# Shaping a minibinder against a DUF1905 domain-containing protein

The starting design is a 93-residue minibinder that lays its second helix across the strands and loops of a DUF1905 domain-containing protein from the Microgenomates group. All structures and binding effects described here are computed, not measured.

Target sequence: MQKTFTFSEQIFIYPGKAAWHFVTVPTKIASEIDYYFEHAKRGWGSLRVSVLVGRTTWETSIFPNKKTKTYLLPLKAAVRTTENLVAGENCTIALTLADN

Starting binder sequence: MKFKFDDSKITPENIKKGKNYSTKLVDELEKELKEKGLLNEDNDAAEEFVMSKIMVKQRFDALEKGEDVEELIKIIKNGYKELQETVEKLLKQ

Along binder helix 2, Glu47 and Val50 touch target Trp20, Met51 lies against target Phe22, Phe63 and Leu72, and Met55 spans target Phe63 and Trp44. That loop tryptophan also meets binder Ser52, Val56, Arg59 and, from helix 3, Ile75. Near the start of helix 2, binder Asp42 hydrogen-bonds to the backbone of target Ala77 and Ala78, while binder Asp44 and Glu47 form salt bridges with target Lys76.

Each candidate adds mutations to the parent, the best design so far.

## Ser52Asn/Ile54Val

What happens when Ser52Asn/Ile54Val enlarges one helix 2 side chain and trims another?

Result: The modelled interaction gets much weaker, and the parent stays. Asn52 keeps serine's hydrogen bond to target Trp44, while Val54 only grazes target Tyr14, where isoleucine rested. Lost nonpolar contact may matter, as may asparagine's poor fit to a helix.

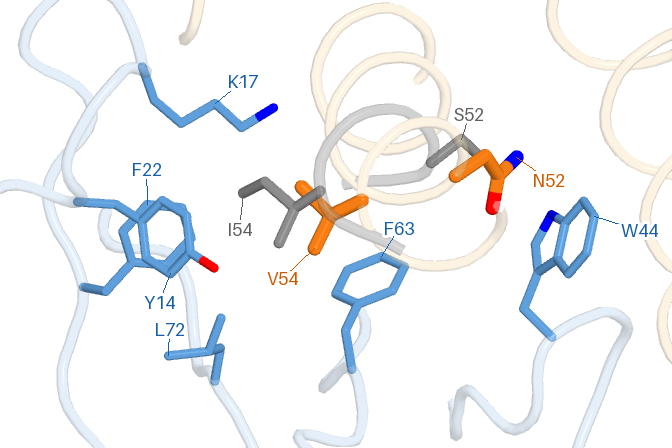
Ser52Asn/Ile54Val near target Tyr14 and Trp44, with old side chains gray, new ones orange and target residues blue. Only one of the repeated predictions is pictured each time, with dashes for its possible hydrogen bonds; a bond that most other predictions lack is treated as absent in the text.

## Asp44Glu/Ile54Arg

How does helix 2 take the longer, charged side chains of Asp44Glu/Ile54Arg?

Result: Predicted binding weakens, so neither is kept. Glu44 pairs with target Arg48 instead of Lys76, and binder Glu47 also loses its bridge to that lysine. Arg54 still touches target Tyr14, which suggests that the rearranged charge pairs are part of the cost.

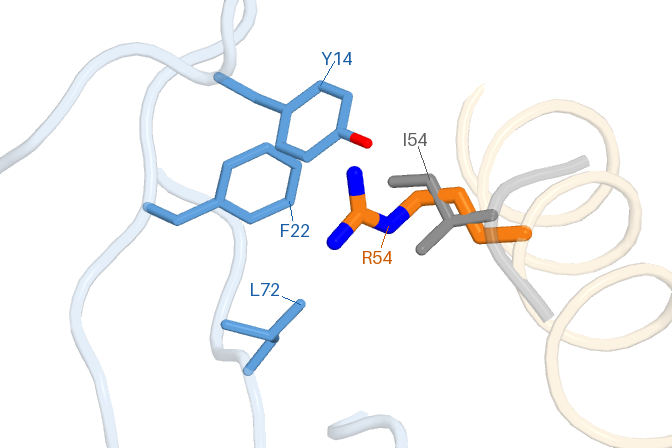
Ile54Arg beside target Tyr14, Phe22 and Leu72.

## Met55Glu/Ile76Asn

What if Met55Glu/Ile76Asn turns a position polar on each of helices 2 and 3?

Result: The candidate is set aside with a weaker modelled interaction. Glu55 retains target Trp44 but loses methionine's contact with target Phe63, while Asn76 meets Trp44 more fully than isoleucine did. A carboxylate is probably costly to shield from water between aromatic rings.

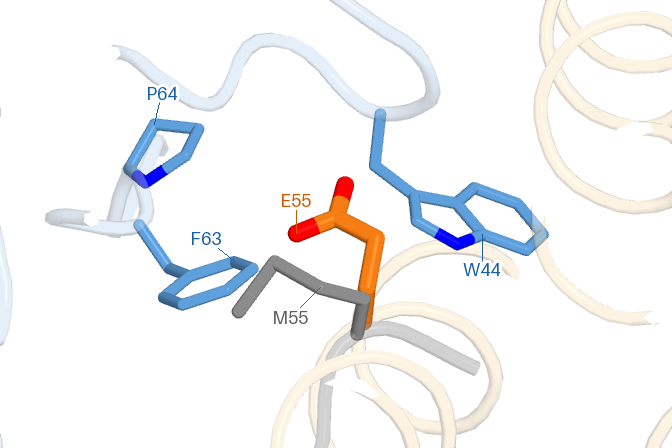
Met55Glu with target Trp44, Phe63 and Pro64.

## Val56Leu/Tyr80Leu

Val56Leu/Tyr80Leu puts leucine on both of those helices. What would you expect?

Result: The modelled interaction gets stronger, and this becomes the parent. Leu56 maintains valine's contact with target Trp44, and Leu80 settles against the ring that tyrosine only brushed. Binder Gln58 gains a hydrogen bond to target Tyr14, and binder Arg59 one to the backbone of target Pro64. Together, the leucines may enclose the tryptophan more snugly.

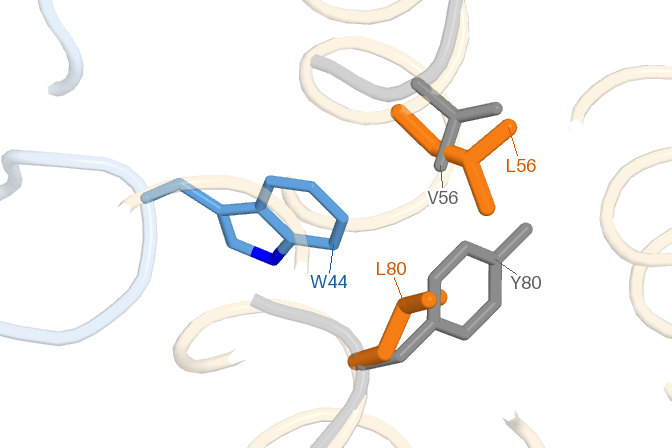
Val56Leu/Tyr80Leu and target Trp44.

## Val50Ala/Met51Ile

Val50Ala/Met51Ile reshapes two nonpolar neighbours on helix 2. How does the target respond?

Result: Computed binding is much weaker, and the parent stands. Ala50 still touches target Trp20. Ile51 keeps target Phe22, Phe63 and Pro74 but loses Leu72, perhaps because a branched chain lacks methionine's reach. Binder Glu41 also slips away from target Trp20 and Ala77.

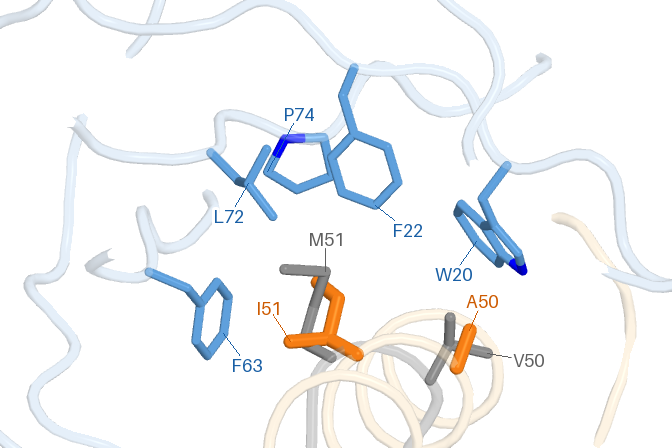
Val50Ala/Met51Ile among target Trp20, Phe22, Phe63, Leu72 and Pro74.

## Met55Gln/Leu56Val

What comes of Met55Gln/Leu56Val, which introduces an amide and restores the original valine?

Result: The modelled interaction is essentially unchanged, so the parent is retained. Gln55 spans target Trp44 and Phe63 as methionine does and adds a hydrogen bond to the backbone of target Pro64. Val56 still meets Trp44, but binder Gln58 and Arg59 lose their recently gained hydrogen bonds. Glutamine, long and neutral, seems a workable stand-in for methionine.

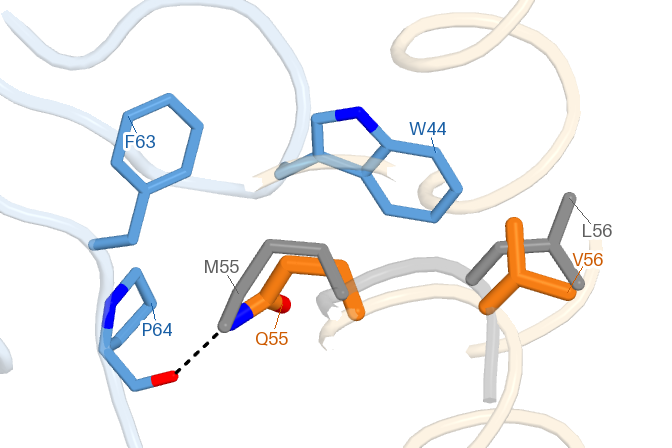
Met55Gln/Leu56Val beside target Trp44, Phe63 and Pro64.

## Asp7Glu/Val50Ile/Arg59Tyr

Where does Asp7Glu/Val50Ile/Arg59Tyr lead, with one mutation in a loop and two on helix 2?

Result: A stronger modelled interaction carries all three forward. Position 7 has no lasting target contact before or after. Ile50 offers target Trp20 a larger nonpolar group. Tyr59 preserves arginine's hydrogen bond to the backbone of target Trp44, drops the one to Pro64 and leans against target Lys66. Binder Gln58 trades its bond to target Tyr14 for bonds to the backbone of target Pro64 and Lys66. Either helix mutation could account for the gain.

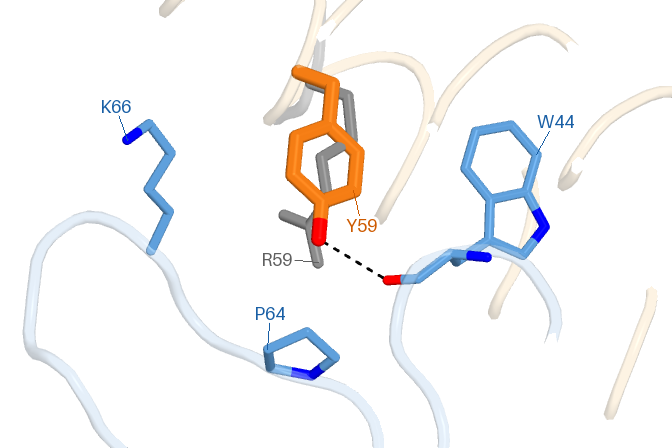
Arg59Tyr with target Trp44, Pro64 and Lys66.

## Asp42Ile/Met55Phe

Suppose Asp42Ile/Met55Phe makes a loop position nonpolar and adds a ring to helix 2. What follows?

Result: Predicted binding weakens sharply, and both are dropped. Ile42 cannot make aspartate's side-chain hydrogen bonds to the backbone of target Ala77 and Ala78, and it disengages. Phe55 keeps target Phe63 and Pro64 but loses Trp44, while binder Gln58 loses its backbone partners. Both sites plausibly contribute.

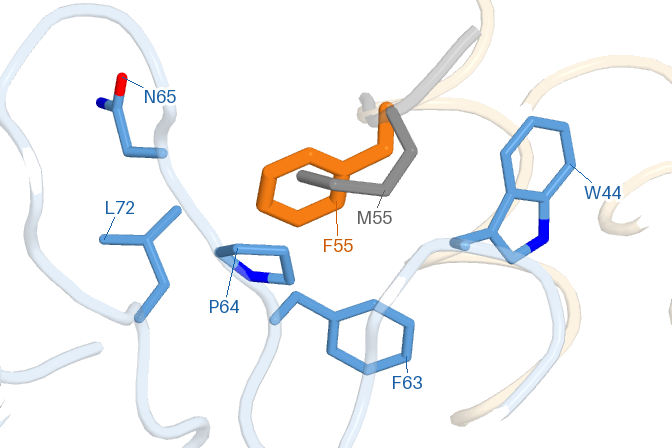
Met55Phe among target Trp44, Phe63, Pro64, Asn65 and Leu72.

## Ser52Arg/Asp68Glu

What does Ser52Arg/Asp68Glu do by adding a large cation to helix 2 and lengthening a loop acid?

Result: It makes the modelled interaction much weaker and is discarded. Arg52 hardly meets target Trp44, giving up serine's hydrogen bond, and Glu68 loses aspartate's salt bridge to target Lys66. Preserving a charge does not guarantee preserving its pairing.

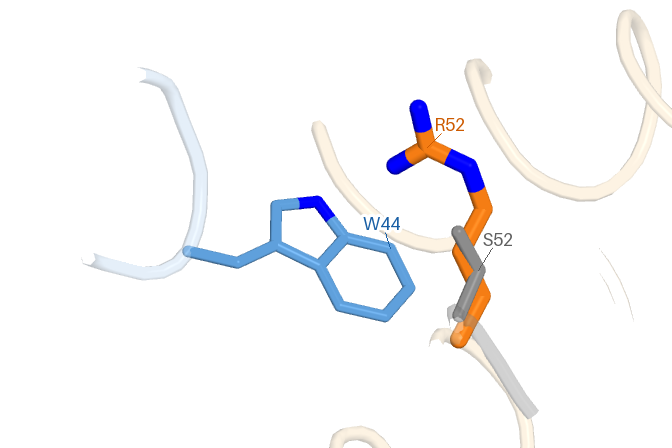
Ser52Arg and target Trp44.

## Met55Ala/Ile76Gln

How does Met55Ala/Ile76Gln fare, with a methyl group on helix 2 and an amide on helix 3?

Result: The computed interaction is far weaker, leaving the parent in place. Ala55 touches target Trp44 but no longer reaches Phe63 or Pro64. Gln76 only skims Trp44, which Ile76 contacts in this parent. The nonpolar cover over the target's rings probably becomes too thin.

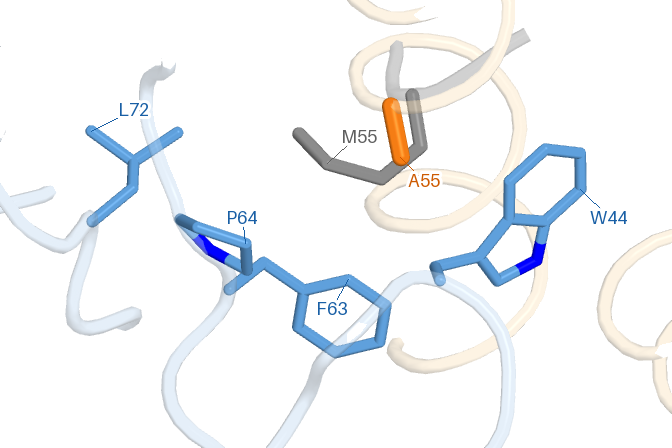
Met55Ala near target Trp44, Phe63, Pro64 and Leu72.

## Glu41Asp/Asn43Asp

Glu41Asp/Asn43Asp places two more aspartates in the loop before helix 2. What is your guess?

Result: The modelled interaction strengthens, giving a new parent. Asp41 only brushes target Trp20 and gives up glutamate's salt bridge to target Arg80 and hydrogen bond to the backbone of Ala77. Position 43 remains without a stable target partner. Binder Asp42 gains contact with target Lys76, but the contacts do not readily explain the improvement.

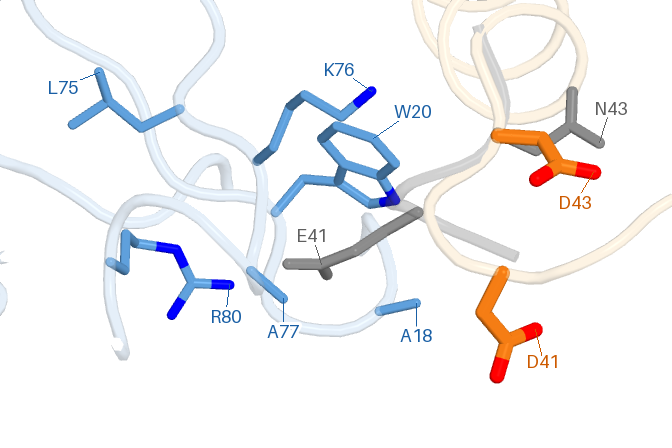
Glu41Asp/Asn43Asp with target Trp20, Lys76, Ala77 and Arg80.

## Met55Asn/Gln58Ile/Ile76Leu

What happens when Met55Asn/Gln58Ile/Ile76Leu shifts an amide along helix 2 and alters branching on helix 3?

Result: Modelled binding gets much weaker, and none is adopted. Asn55 hydrogen-bonds to the backbone of target Pro64 but loses Phe63. Ile58 stays against target Asn65 and Lys66 without glutamine's hydrogen bonds, and Leu76 still meets target Trp44. The helix 2 mutations look the likelier causes.

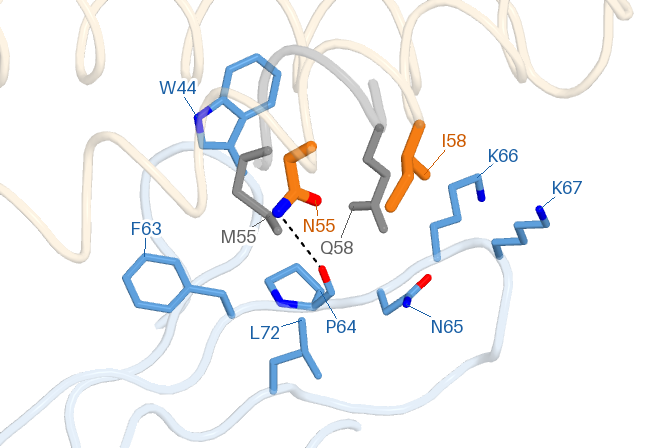
Met55Asn/Gln58Ile near target Trp44, Phe63, Pro64, Asn65 and Lys66.

## Ile50Val/Met55Phe/Leu80Thr

Ile50Val/Met55Phe/Leu80Thr shrinks two helical side chains and enlarges a third. How does that balance out?

Result: The parent remains, as the predicted interaction is far weaker. Val50 still touches target Trp20, and Phe55 adds target Pro64 to methionine's partners, but Thr80 scarcely reaches target Trp44. That ring also loses its hydrogen bond to binder Ser52 and its contact with binder Leu56. Despite a new bond from binder Glu48, its pocket appears disturbed.

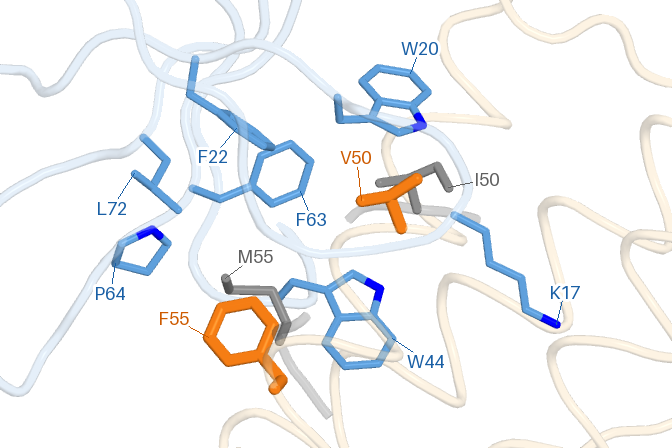
Ile50Val/Met55Phe among target Trp20, Trp44, Phe63 and Pro64.

## Gln58Leu/Ile75Trp

What is the effect of Gln58Leu/Ile75Trp, which adds nonpolar surface to helices 2 and 3?

Result: The modelled interaction gets weaker, and the pair is left behind. Trp75 extends beyond target Trp44 to Lys41 and Gly45. Leu58 keeps target Asn65 but has no amide for the backbone of Pro64 and Lys66. The broader contact may not repay those lost hydrogen bonds.

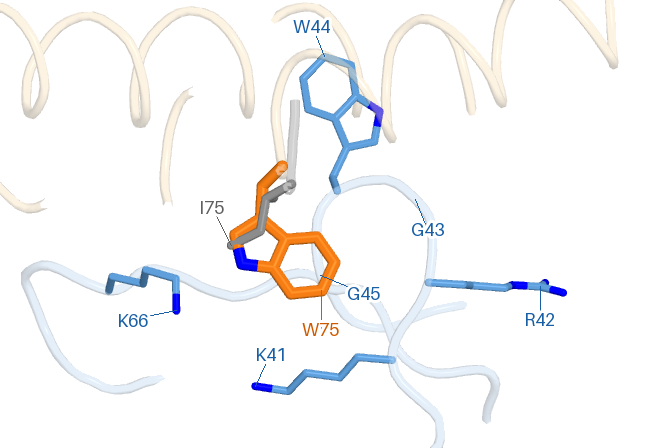
Ile75Trp beside target Lys41, Trp44 and Gly45.

## Met55Leu/Leu80Trp

And Met55Leu/Leu80Trp, with a branch on helix 2 and a large ring on helix 3?

Result: Computed binding weakens, so the parent holds. Both new residues touch target Trp44, but Leu55 loses target Phe63. Binder Ser52 and Tyr59 lose their hydrogen bonds to Trp44 while binder Glu48 gains one, suggesting that the target's tryptophan is displaced.

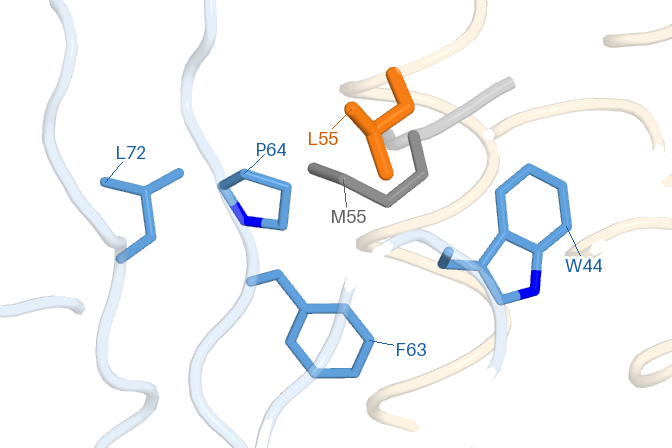
Met55Leu with target Trp44, Phe63, Pro64 and Leu72.

## Leu56Arg/Glu82Ala

What if Leu56Arg/Glu82Ala adds a positive charge to helix 2 and removes a negative one from helix 3?

Result: A weaker modelled interaction rules the candidate out. Arg56 still lies against target Trp44, but Ala82 forfeits the salt bridge to target Arg42. Binder Asp42 also loses contacts with target Lys76 and Ala77. A more positive binder may suit this lysine- and arginine-rich surface less well.

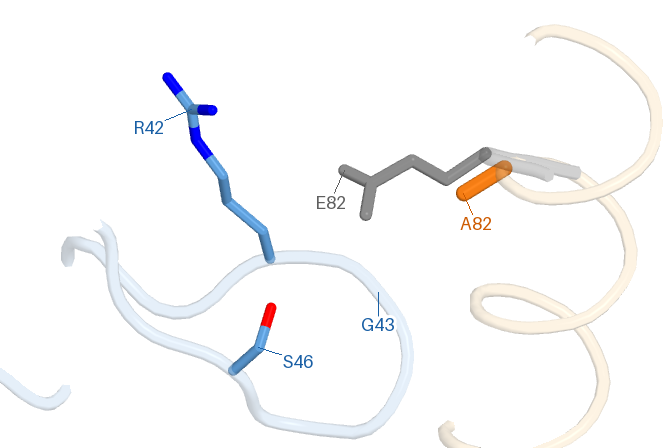
Glu82Ala near target Arg42, Gly43 and Ser46.

## Ile50Thr/Gln58Met/Glu82Ala

How does Ile50Thr/Gln58Met/Glu82Ala play out, adding a hydroxyl while removing an amide and an acid?

Result: The modelled interaction becomes much weaker, and the parent is kept. Thr50 adds a hydrogen bond to target Trp20, but Met58 loses those to the backbone of target Pro64 and Lys66, and Ala82 loses target Arg42. The bridge from binder Asp44 to target Lys76 also goes. These losses probably outweigh the new bond.

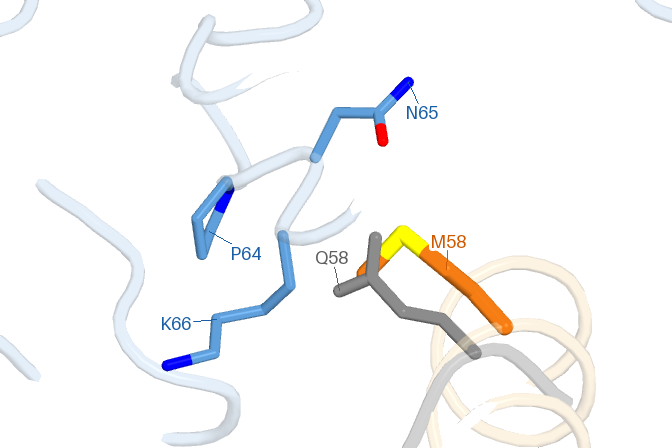
Gln58Met beside target Pro64, Asn65 and Lys66.

## The resulting design

The best design combines Val56Leu/Tyr80Leu, Asp7Glu/Val50Ile/Arg59Tyr and Glu41Asp/Asn43Asp. Its modelled interaction is much stronger than the starting design's, and its interface is predicted with confidence.

Final binder sequence: MKFKFDESKITPENIKKGKNYSTKLVDELEKELKEKGLLNDDDDAAEEFIMSKIMLKQYFDALEKGEDVEELIKIIKNGLKELQETVEKLLKQ

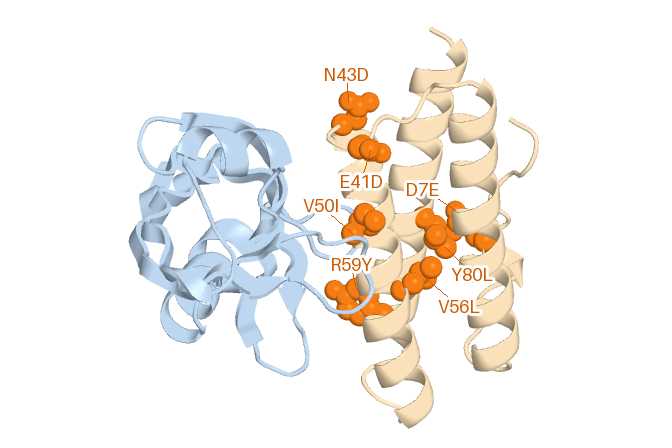
The whole final complex, with the target pale blue, the binder pale orange and side chains that differ from the start as orange spheres.

## What does this target want from a binder?

Because the mutations come in groups, preferences at single positions are inferences. The predictions favor a close-fitting pocket for target Trp44, with aliphatic binder residues at 56, 75, 76 and 80, a small hydrogen-bonding serine at 52 and tyrosine at 59.

They also favor a long, unbranched, neutral side chain at binder position 55, methionine or possibly glutamine, spanning target Trp44 and Phe63. Binder Met51 covers target Phe22, Phe63 and Leu72, while isoleucines at 50 and 54 suit target Trp20 and Tyr14.

Around this core, the predictions favor polar groups of the right length: binder Gln58 for the backbone of target Pro64 and Lys66, binder Asp42 for that of target Ala77 and Ala78, and acids at 44 for target Lys76, at 67 and 68 for target Lys66, and at 82 for target Arg42.

They disfavor candidates with short, charged, branched or aromatic residues at 55, larger residues at 52, nonpolar replacements at 42 or 58, or broken salt bridges to target Lys76 and Arg42.